# A nanobody against a RelE family toxin

The surface we are looking at is a helical patch of leucines and charged side chains on a type II toxin-antitoxin system RelE family toxin from Rothia nasimurium. Our binder is a nanobody, numbered sequentially along its chain.

The target: MAYKVTLSRQAEKFLDRLLVGDRNSALDIHRALKELAENPRPIGSQKLEGSKNSYRIKVKVYRVLYRIDGDRIVVEVFKIGHRREVYRGL

The starting nanobody: QVQLVESGGGLVQAGGSLRLSCAASGSIADALFMGWYRQAPGKQRELVAAIISGRPPQYADSVKGRFTLSRDNAKNTVYLQMNSLKPEDTAVYYCNVVDDDDYWGQGTQVTVSS

Here is the predicted structure of the unmutated complex.
């Protein structure tokens, strides 16, 4: 059963800018998001420390932070960013 | 293994309209990315409009409200409706489709005269 993948406003804006500045990485991230729809806990995903249902996947130097809502069959991508910056304010 | 053929370009007066078509030789229904880039002489290729799987179409700020991206999966065709054309829209327009591989058309010239 495929999950619905939703993006926060920050994640959408980040990907839109990345598509202009680093197209190949933007496409790799979009491929990873498509994979999350089929399997929200792929090999290499890691639960965020201290979170209830938050996870991250790695795509090159970038990180995709997301939550899984199994009851609604939704993956909520709440932040995408560079590994050095994405965890700030969490 | 997928070939893309653009059509619909040409010469048009400012304020006019054109509809670009991009016919694919294979299915585009499951493509990750479908869209249009353009390149004016002496400038870098820039994104004009794109459909990314699971998201509504996005547009460059310079074309928002004037251009509309659509697709017809049964015909394996992507369209770019261009209204209220300006001389600044003059460029070669390239169709781009991405699935496992990255496919580009050879381009179609759009020239907008004042």
């Amino acid at each position: 059963m495929a999950y619905k993948v939703t993006l926060s406003r920050q994640a959408e804006k980040f990907l839109d800018r990345l598509l202009v500045g680093d197209r190949n990485s933007a496409l790799d991230i979009h491929r990873a998001l498509k994979e999350l729809a089929e399997n929200p806990r792929p090999i290499g995903s890691q639960k965020l420390e201290g979170s209830k249902n938050s996870y991250r996947i790695k795509v090159k130097v970038y990180r995709v932070l997301y939550r899984i809502d199994g009851d609604r069959i939704v993956v909520e991508v709440f932040k995408i960013g560079h590994r050095r910056e994405v965890y700030r304010g969490l | 293994q997928v070939q893309l053929v653009e059509s619909g370009g040409g010469l048009v007066q400012a304020g006019g309209s054109l509809r670009l078509s991009c016919a694919a030789s294979g299915s585009i229904a499951d493509a990750l990315f479908m869209g249009w880039y353009r390149q004016a002489p002496g400038k870098q290729r820039e994104l004009v409009a794109a459909i990314i799987s699971g998201r509504p179409p996005q547009y460059a700020d310079s074309v928002k409200g004037r251009f509309t991206l659509s697709r017809d999966n049964a015909k394996n065709t992507v369209y770019l409706q261009m209204n209220s054309l300006k001389p600044e829209d003059t460029a070669v327009y390239y169709c781009n489709v991405v699935d496992d591989d990255d496919y580009w058309g050879q381009g179609t010239q759009v020239t907008v005269s004042s």

Every structure here is computed, and every effect is a prediction, not a measurement. We compare each candidate with the template, the best design so far.

## Serine 53 to glutamate

We begin in the binder's CDR2, where Ser53 has no steady contact with the target. We put in glutamate, and the predicted verdict is stabilizing for binding. Glu53 hydrogen bonds to the target's His30 and forms a salt bridge with its Lys34, which probably explains the gain, although neighboring contacts shift too. This becomes our template.

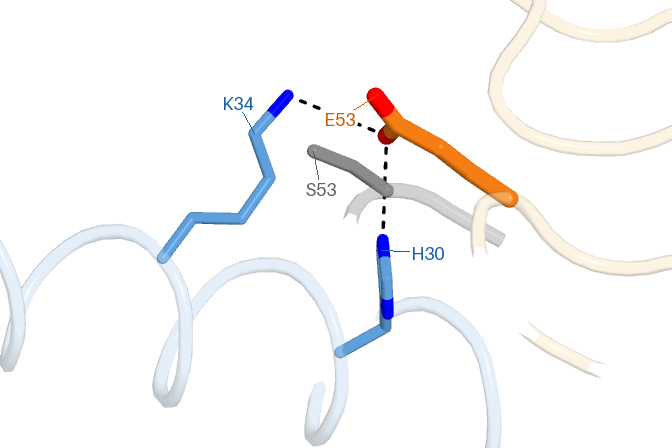
Serine 53 to glutamate beside His30 and Lys34, with the old side chain gray, the new one orange and target residues blue. Throughout, dashed lines are the polar contacts of just the one model drawn; a bond that most other predictions lack is treated as absent in the text.

## Aspartate 102 to glutamine

Over in CDR3, Asp102 forms a salt bridge with the target's Arg23. In the presence of glutamine, predicted binding appears greatly diminished, so we keep aspartate. Gln102 still hydrogen bonds to Arg23. It is tempting to blame the missing charge, but one substitution cannot establish that.

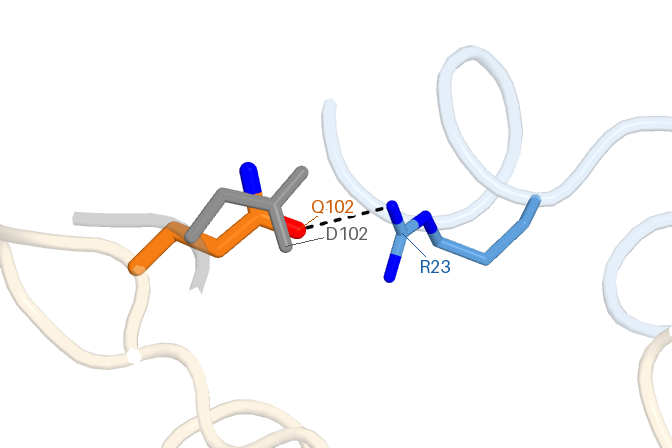
Aspartate 102 to glutamine, with the target's Arg23.

## Valine 98 to threonine

Val98, also in CDR3, rests against the target's Leu27. Threonine is predicted to make the binder less potent at binding, and valine stays. Thr98 hydrogen bonds to Arg23 instead, apparently a poor trade for a nonpolar contact.

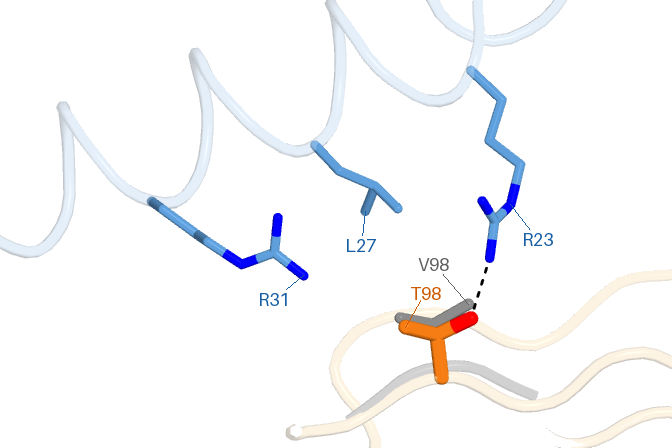
Valine 98 to threonine, with the target's Arg23, Leu27 and Arg31.

## Isoleucine 52 to phenylalanine

In CDR2, Ile52 touches the target's Leu19, Leu27 and His30. Phenylalanine comes out about neutral for predicted binding, and the template stands. The ring reaches the same residues, while Glu53 loses its hydrogen bond to His30. Extra bulk seems to buy nothing.

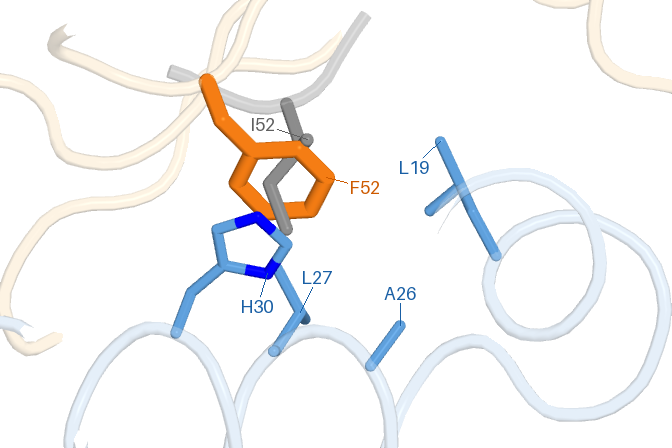
Isoleucine 52 to phenylalanine, with the target's Leu19, Ala26, Leu27 and His30.

## Glutamine 58 to serine

Further along CDR2, Gln58 lies against the target's Asp16 and Leu19. With serine here, modelled binding appears diminished, so glutamine remains. Ser58 hydrogen bonds to Asp16, but is probably too short to cover Leu19.

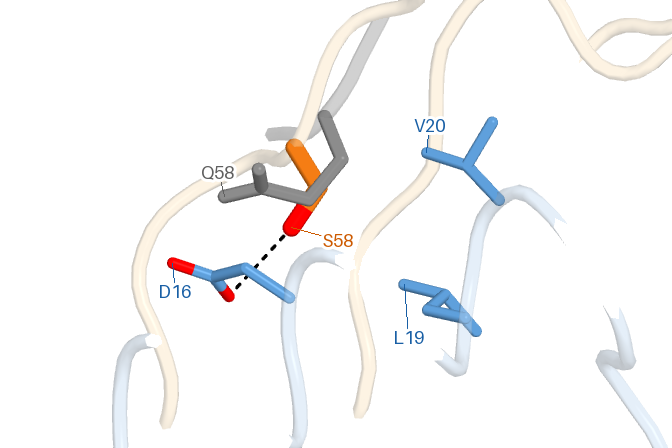
Glutamine 58 to serine, with the target's Asp16, Leu19 and Val20.

## Glutamate 53 to glutamine

Now back to Glu53 and its bonds to the target's His30 and Lys34. Glutamine may render the binder less potent in the prediction, and we keep glutamate. Gln53 is nearly the same shape yet holds no steady contact, which suggests that the charge matters.

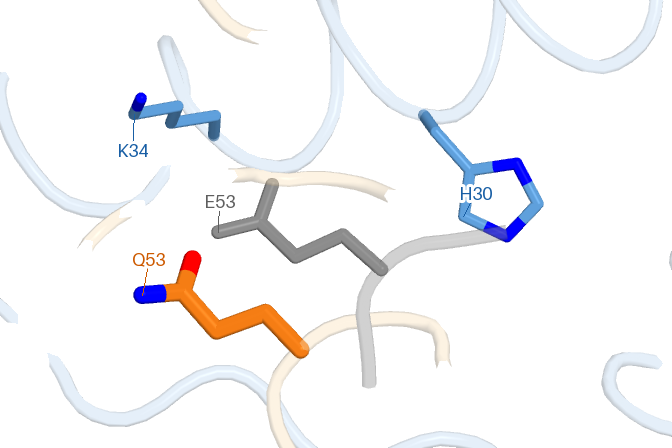
Glutamate 53 to glutamine, with the target's His30 and Lys34.

## Aspartate 102 to glycine

What if we remove the side chain of Asp102, partner to the target's Arg23? The computed verdict on glycine is roughly neutral, leaving the template unchanged. Gly102 has no lasting contact, while the binder's Ala50 and Ile52 pick up the target's Leu19 and Ala26, respectively. So the salt bridge looks dispensable, and lost charge alone cannot explain glutamine's large penalty. The contacts leave that puzzle open.

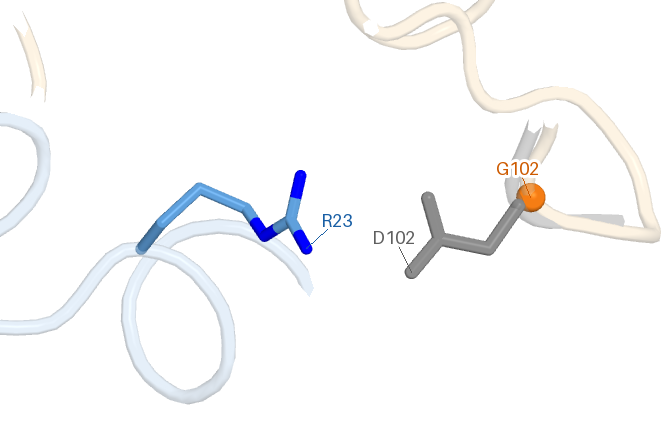
Aspartate 102 to glycine, with the target's Arg23.

## Isoleucine 52 to tryptophan

Next we replace Ile52, among the target's Leu19, Leu27 and His30, with tryptophan. Predicted binding appears weakened, and isoleucine stays. Trp52 keeps those contacts and adds Ala26, but the hydrogen bond from Glu53 to His30 disappears. Phenylalanine lost that bond without penalty, so the larger ring may simply crowd the site.

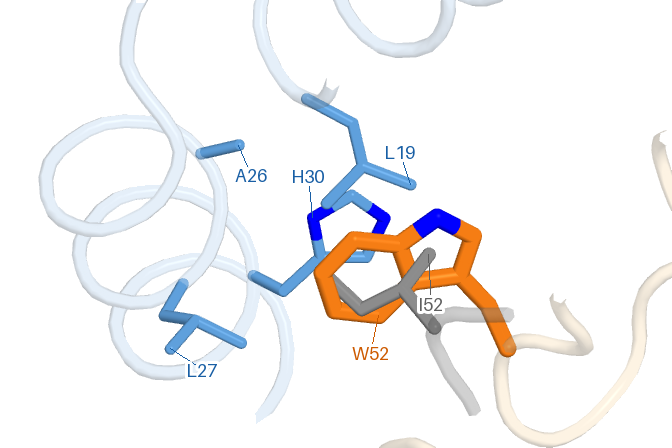
Isoleucine 52 to tryptophan, with the target's Leu19, Ala26, Leu27 and His30.

## Leucine 32 to isoleucine

Turning to CDR1, we find Leu32 leaning on the target's Arg31. Isoleucine is expected to make the binder more potent at binding, and we carry it forward alongside Glu53. Ile32 keeps Arg31 and also reaches Leu27. Branching closer to the backbone plausibly suits this nonpolar spot.

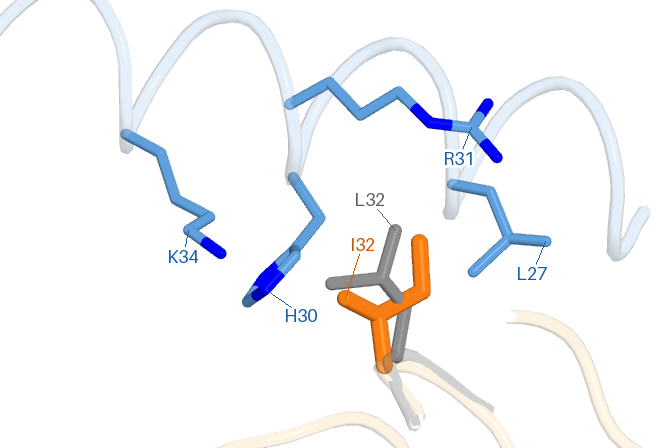
Leucine 32 to isoleucine, with the target's Leu27, His30, Arg31 and Lys34.

## Glutamate 53 to serine

In this template, Glu53 still engages the target's His30 and Lys34. We restore serine, and the predicted verdict is strongly destabilizing for binding. Ser53 holds neither partner, and Ile32 slips off Leu27, which may add to the cost. We keep glutamate.

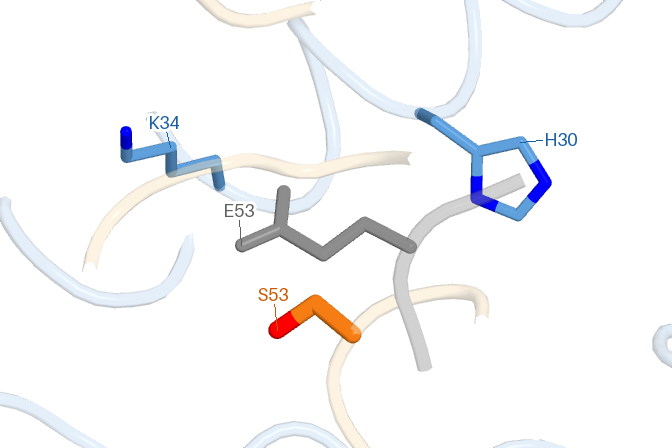
Glutamate 53 to serine, with the target's His30 and Lys34.

## Isoleucine 52 to glutamate

Here glutamate takes the place of Ile52 against the target's Leu19, Leu27 and His30. In its presence, modelled binding appears sharply reduced, so the template holds. The complex is too uncertain for us to read contacts, but burying a charge among leucines would likely be costly.

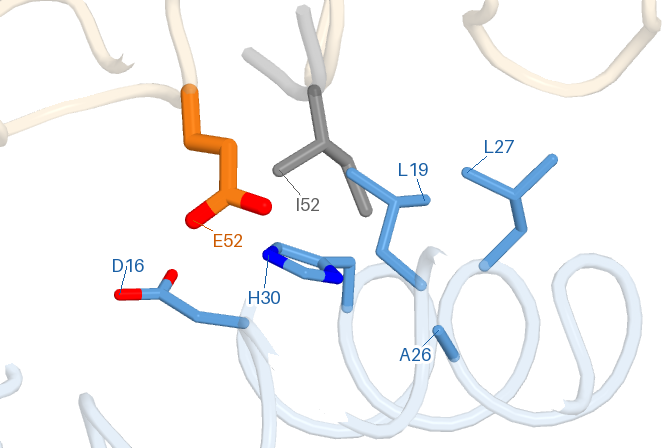
Isoleucine 52 to glutamate, with the target's Asp16, Leu19, Ala26, Leu27 and His30.

## Asparagine 96 to aspartate

Asn96, in CDR3, hydrogen bonds to the target's Arg23. Aspartate is predicted to leave the binder about equally potent, and we stay with asparagine. Asp96 turns the hydrogen bond into a salt bridge. With Asp102 already there, Arg23 may have little use for more negative charge.

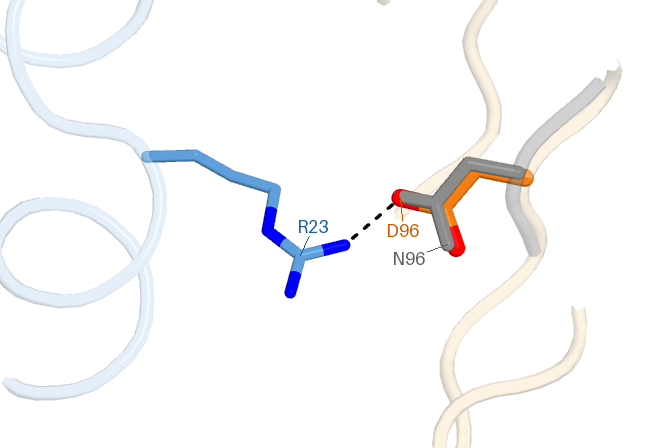
Asparagine 96 to aspartate, with the target's Arg23.

## Isoleucine 52 to leucine

This candidate swaps Ile52, beside the target's Leu19, Leu27 and His30, for its isomer leucine. The computed verdict is strongly stabilizing for binding, and Leu52 joins Ile32 and Glu53 in the template. It keeps Leu19 and His30, gives up Leu27 and reaches Leu15. Since size is unchanged and aromatic rings brought no gain, shape is the likely explanation.

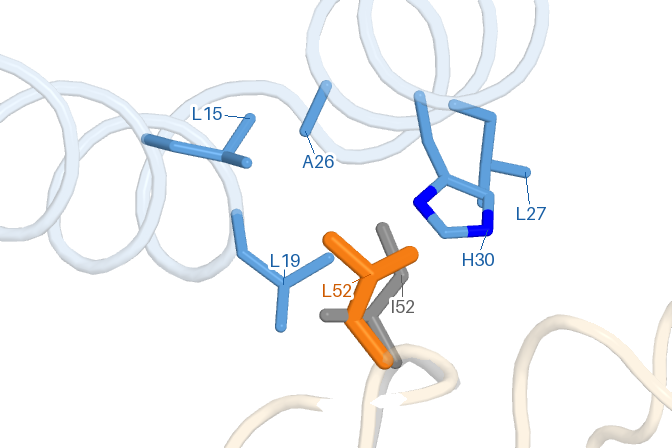
Isoleucine 52 to leucine, with the target's Leu15, Leu19, Ala26, Leu27 and His30.

## Arginine 55 to tyrosine

Arg55, in CDR2, forms salt bridges with the target's Glu12 and Asp16. With tyrosine in its place, predicted binding appears greatly diminished, and arginine remains. No reliable docking arrangement emerges, perhaps because a neutral ring cannot balance those acids.

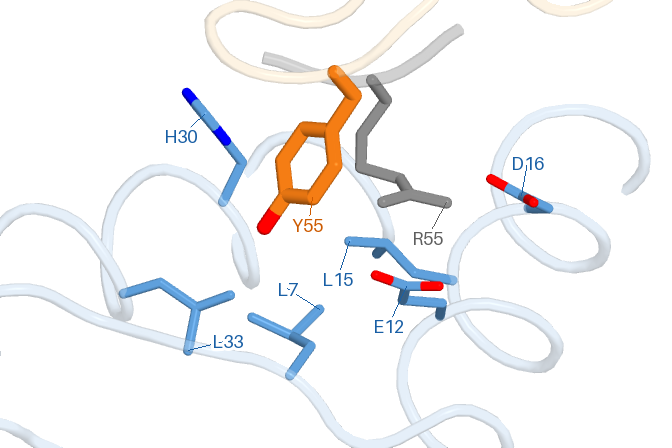
Arginine 55 to tyrosine, with target residues including Glu12, Leu15 and Asp16.

## Glutamate 53 to aspartate

Now we shorten Glu53, which spans the target's His30 and Lys34, to aspartate. This may render the binder less potent, by prediction, so glutamate stays. Asp53 has the same charge but only grazes those residues. Taken with serine and glutamine, this suggests the position needs both charge and reach.

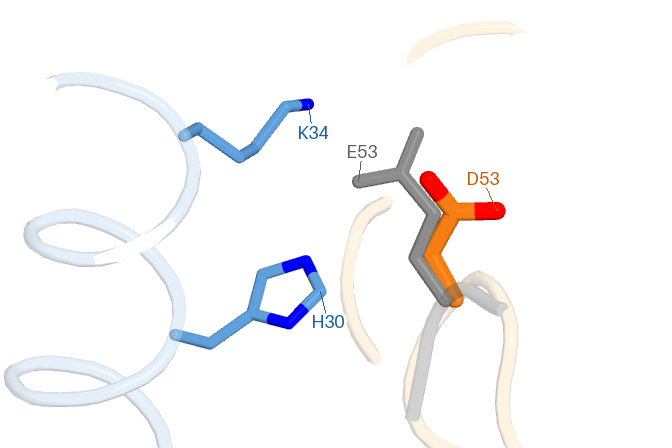
Glutamate 53 to aspartate, with the target's His30 and Lys34.

## Arginine 55 to glutamine

We return to Arg55, paired with the target's Glu12 and Asp16, and substitute glutamine. The predicted effect on binding is heavily destabilizing, and we keep arginine. Again the binder cannot be placed with confidence. Both replacements lack a positive charge, which is plausibly what this acidic spot requires.

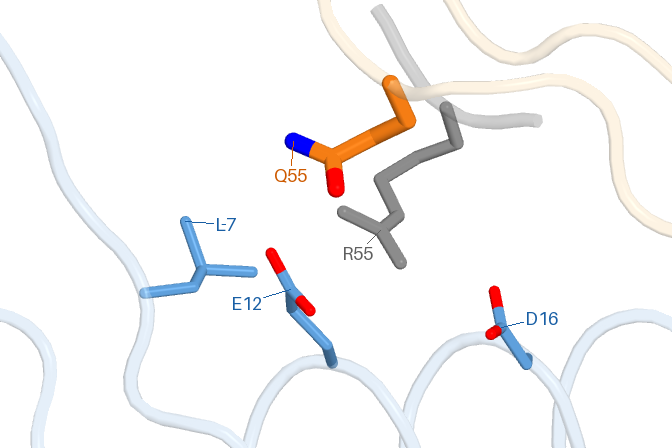
Arginine 55 to glutamine, with the target's Leu7, Glu12 and Asp16.

## Phenylalanine 33 to valine

In CDR1, Phe33 lies across the target's Leu19, Arg23 and Leu27. In the presence of valine, computed binding appears diminished, so phenylalanine stays. Val33 reaches only Leu27, and Ile32 loses the target's Arg31. A new backbone hydrogen bond between the binder's Asp99 and Arg31 apparently cannot make up for the ring.

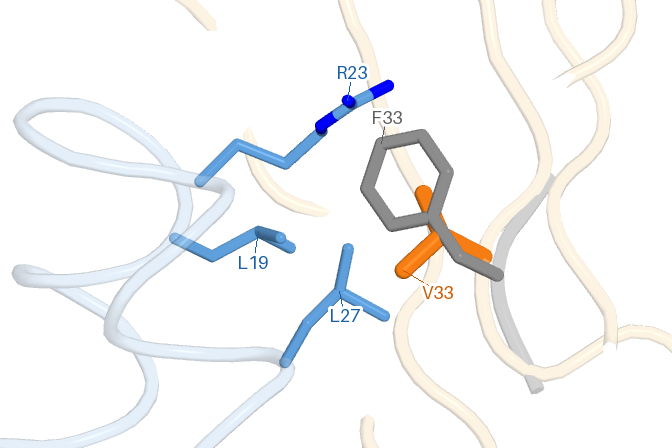
Phenylalanine 33 to valine, with the target's Leu19, Arg23 and Leu27.

## What this target wants

Our best design carries leucine 32 to isoleucine, isoleucine 52 to leucine and serine 53 to glutamate. It is predicted to bind far better than the starting nanobody, with a confidently modelled interface.

Its sequence: QVQLVESGGGLVQAGGSLRLSCAASGSIADAIFMGWYRQAPGKQRELVAAILEGRPPQYADSVKGRFTLSRDNAKNTVYLQMNSLKPEDTAVYYCNVVDDDDYWGQGTQVTVSS

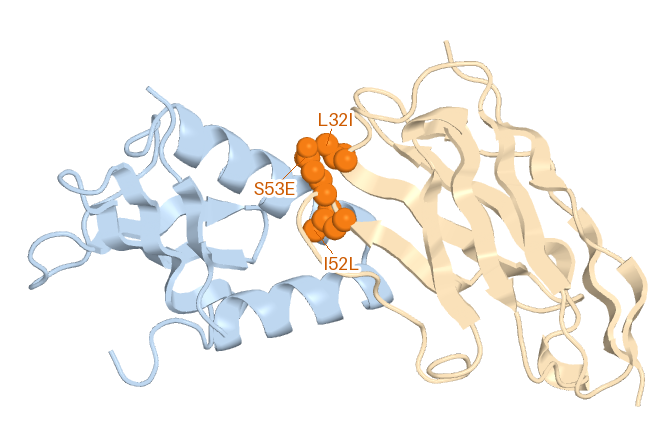
The final complex, with the target pale blue, the binder pale orange and side chains that differ from the start as orange spheres.

The predictions favor a nonpolar center over the target's Leu15, Leu19 and Leu27, built from the binder's Ile32, the ring of Phe33, Leu52 and Val98. The long side chain of Gln58 helps cover Leu19, and framework Leu47 meets the target's Val20.

Around that center, they favor opposite charges with enough reach: Arg55 for the target's Glu12 and Asp16, and Glu53 for its His30 and Lys34. The target's Arg23 seems less demanding, accepting asparagine or aspartate at binder position 96, and aspartate or glycine at 102, though not glutamine.

They argue against tryptophan or glutamate at 52, smaller side chains at 33 and 58, a polar one at 98, a shorter or neutral one at 53, and losing the positive charge at 55.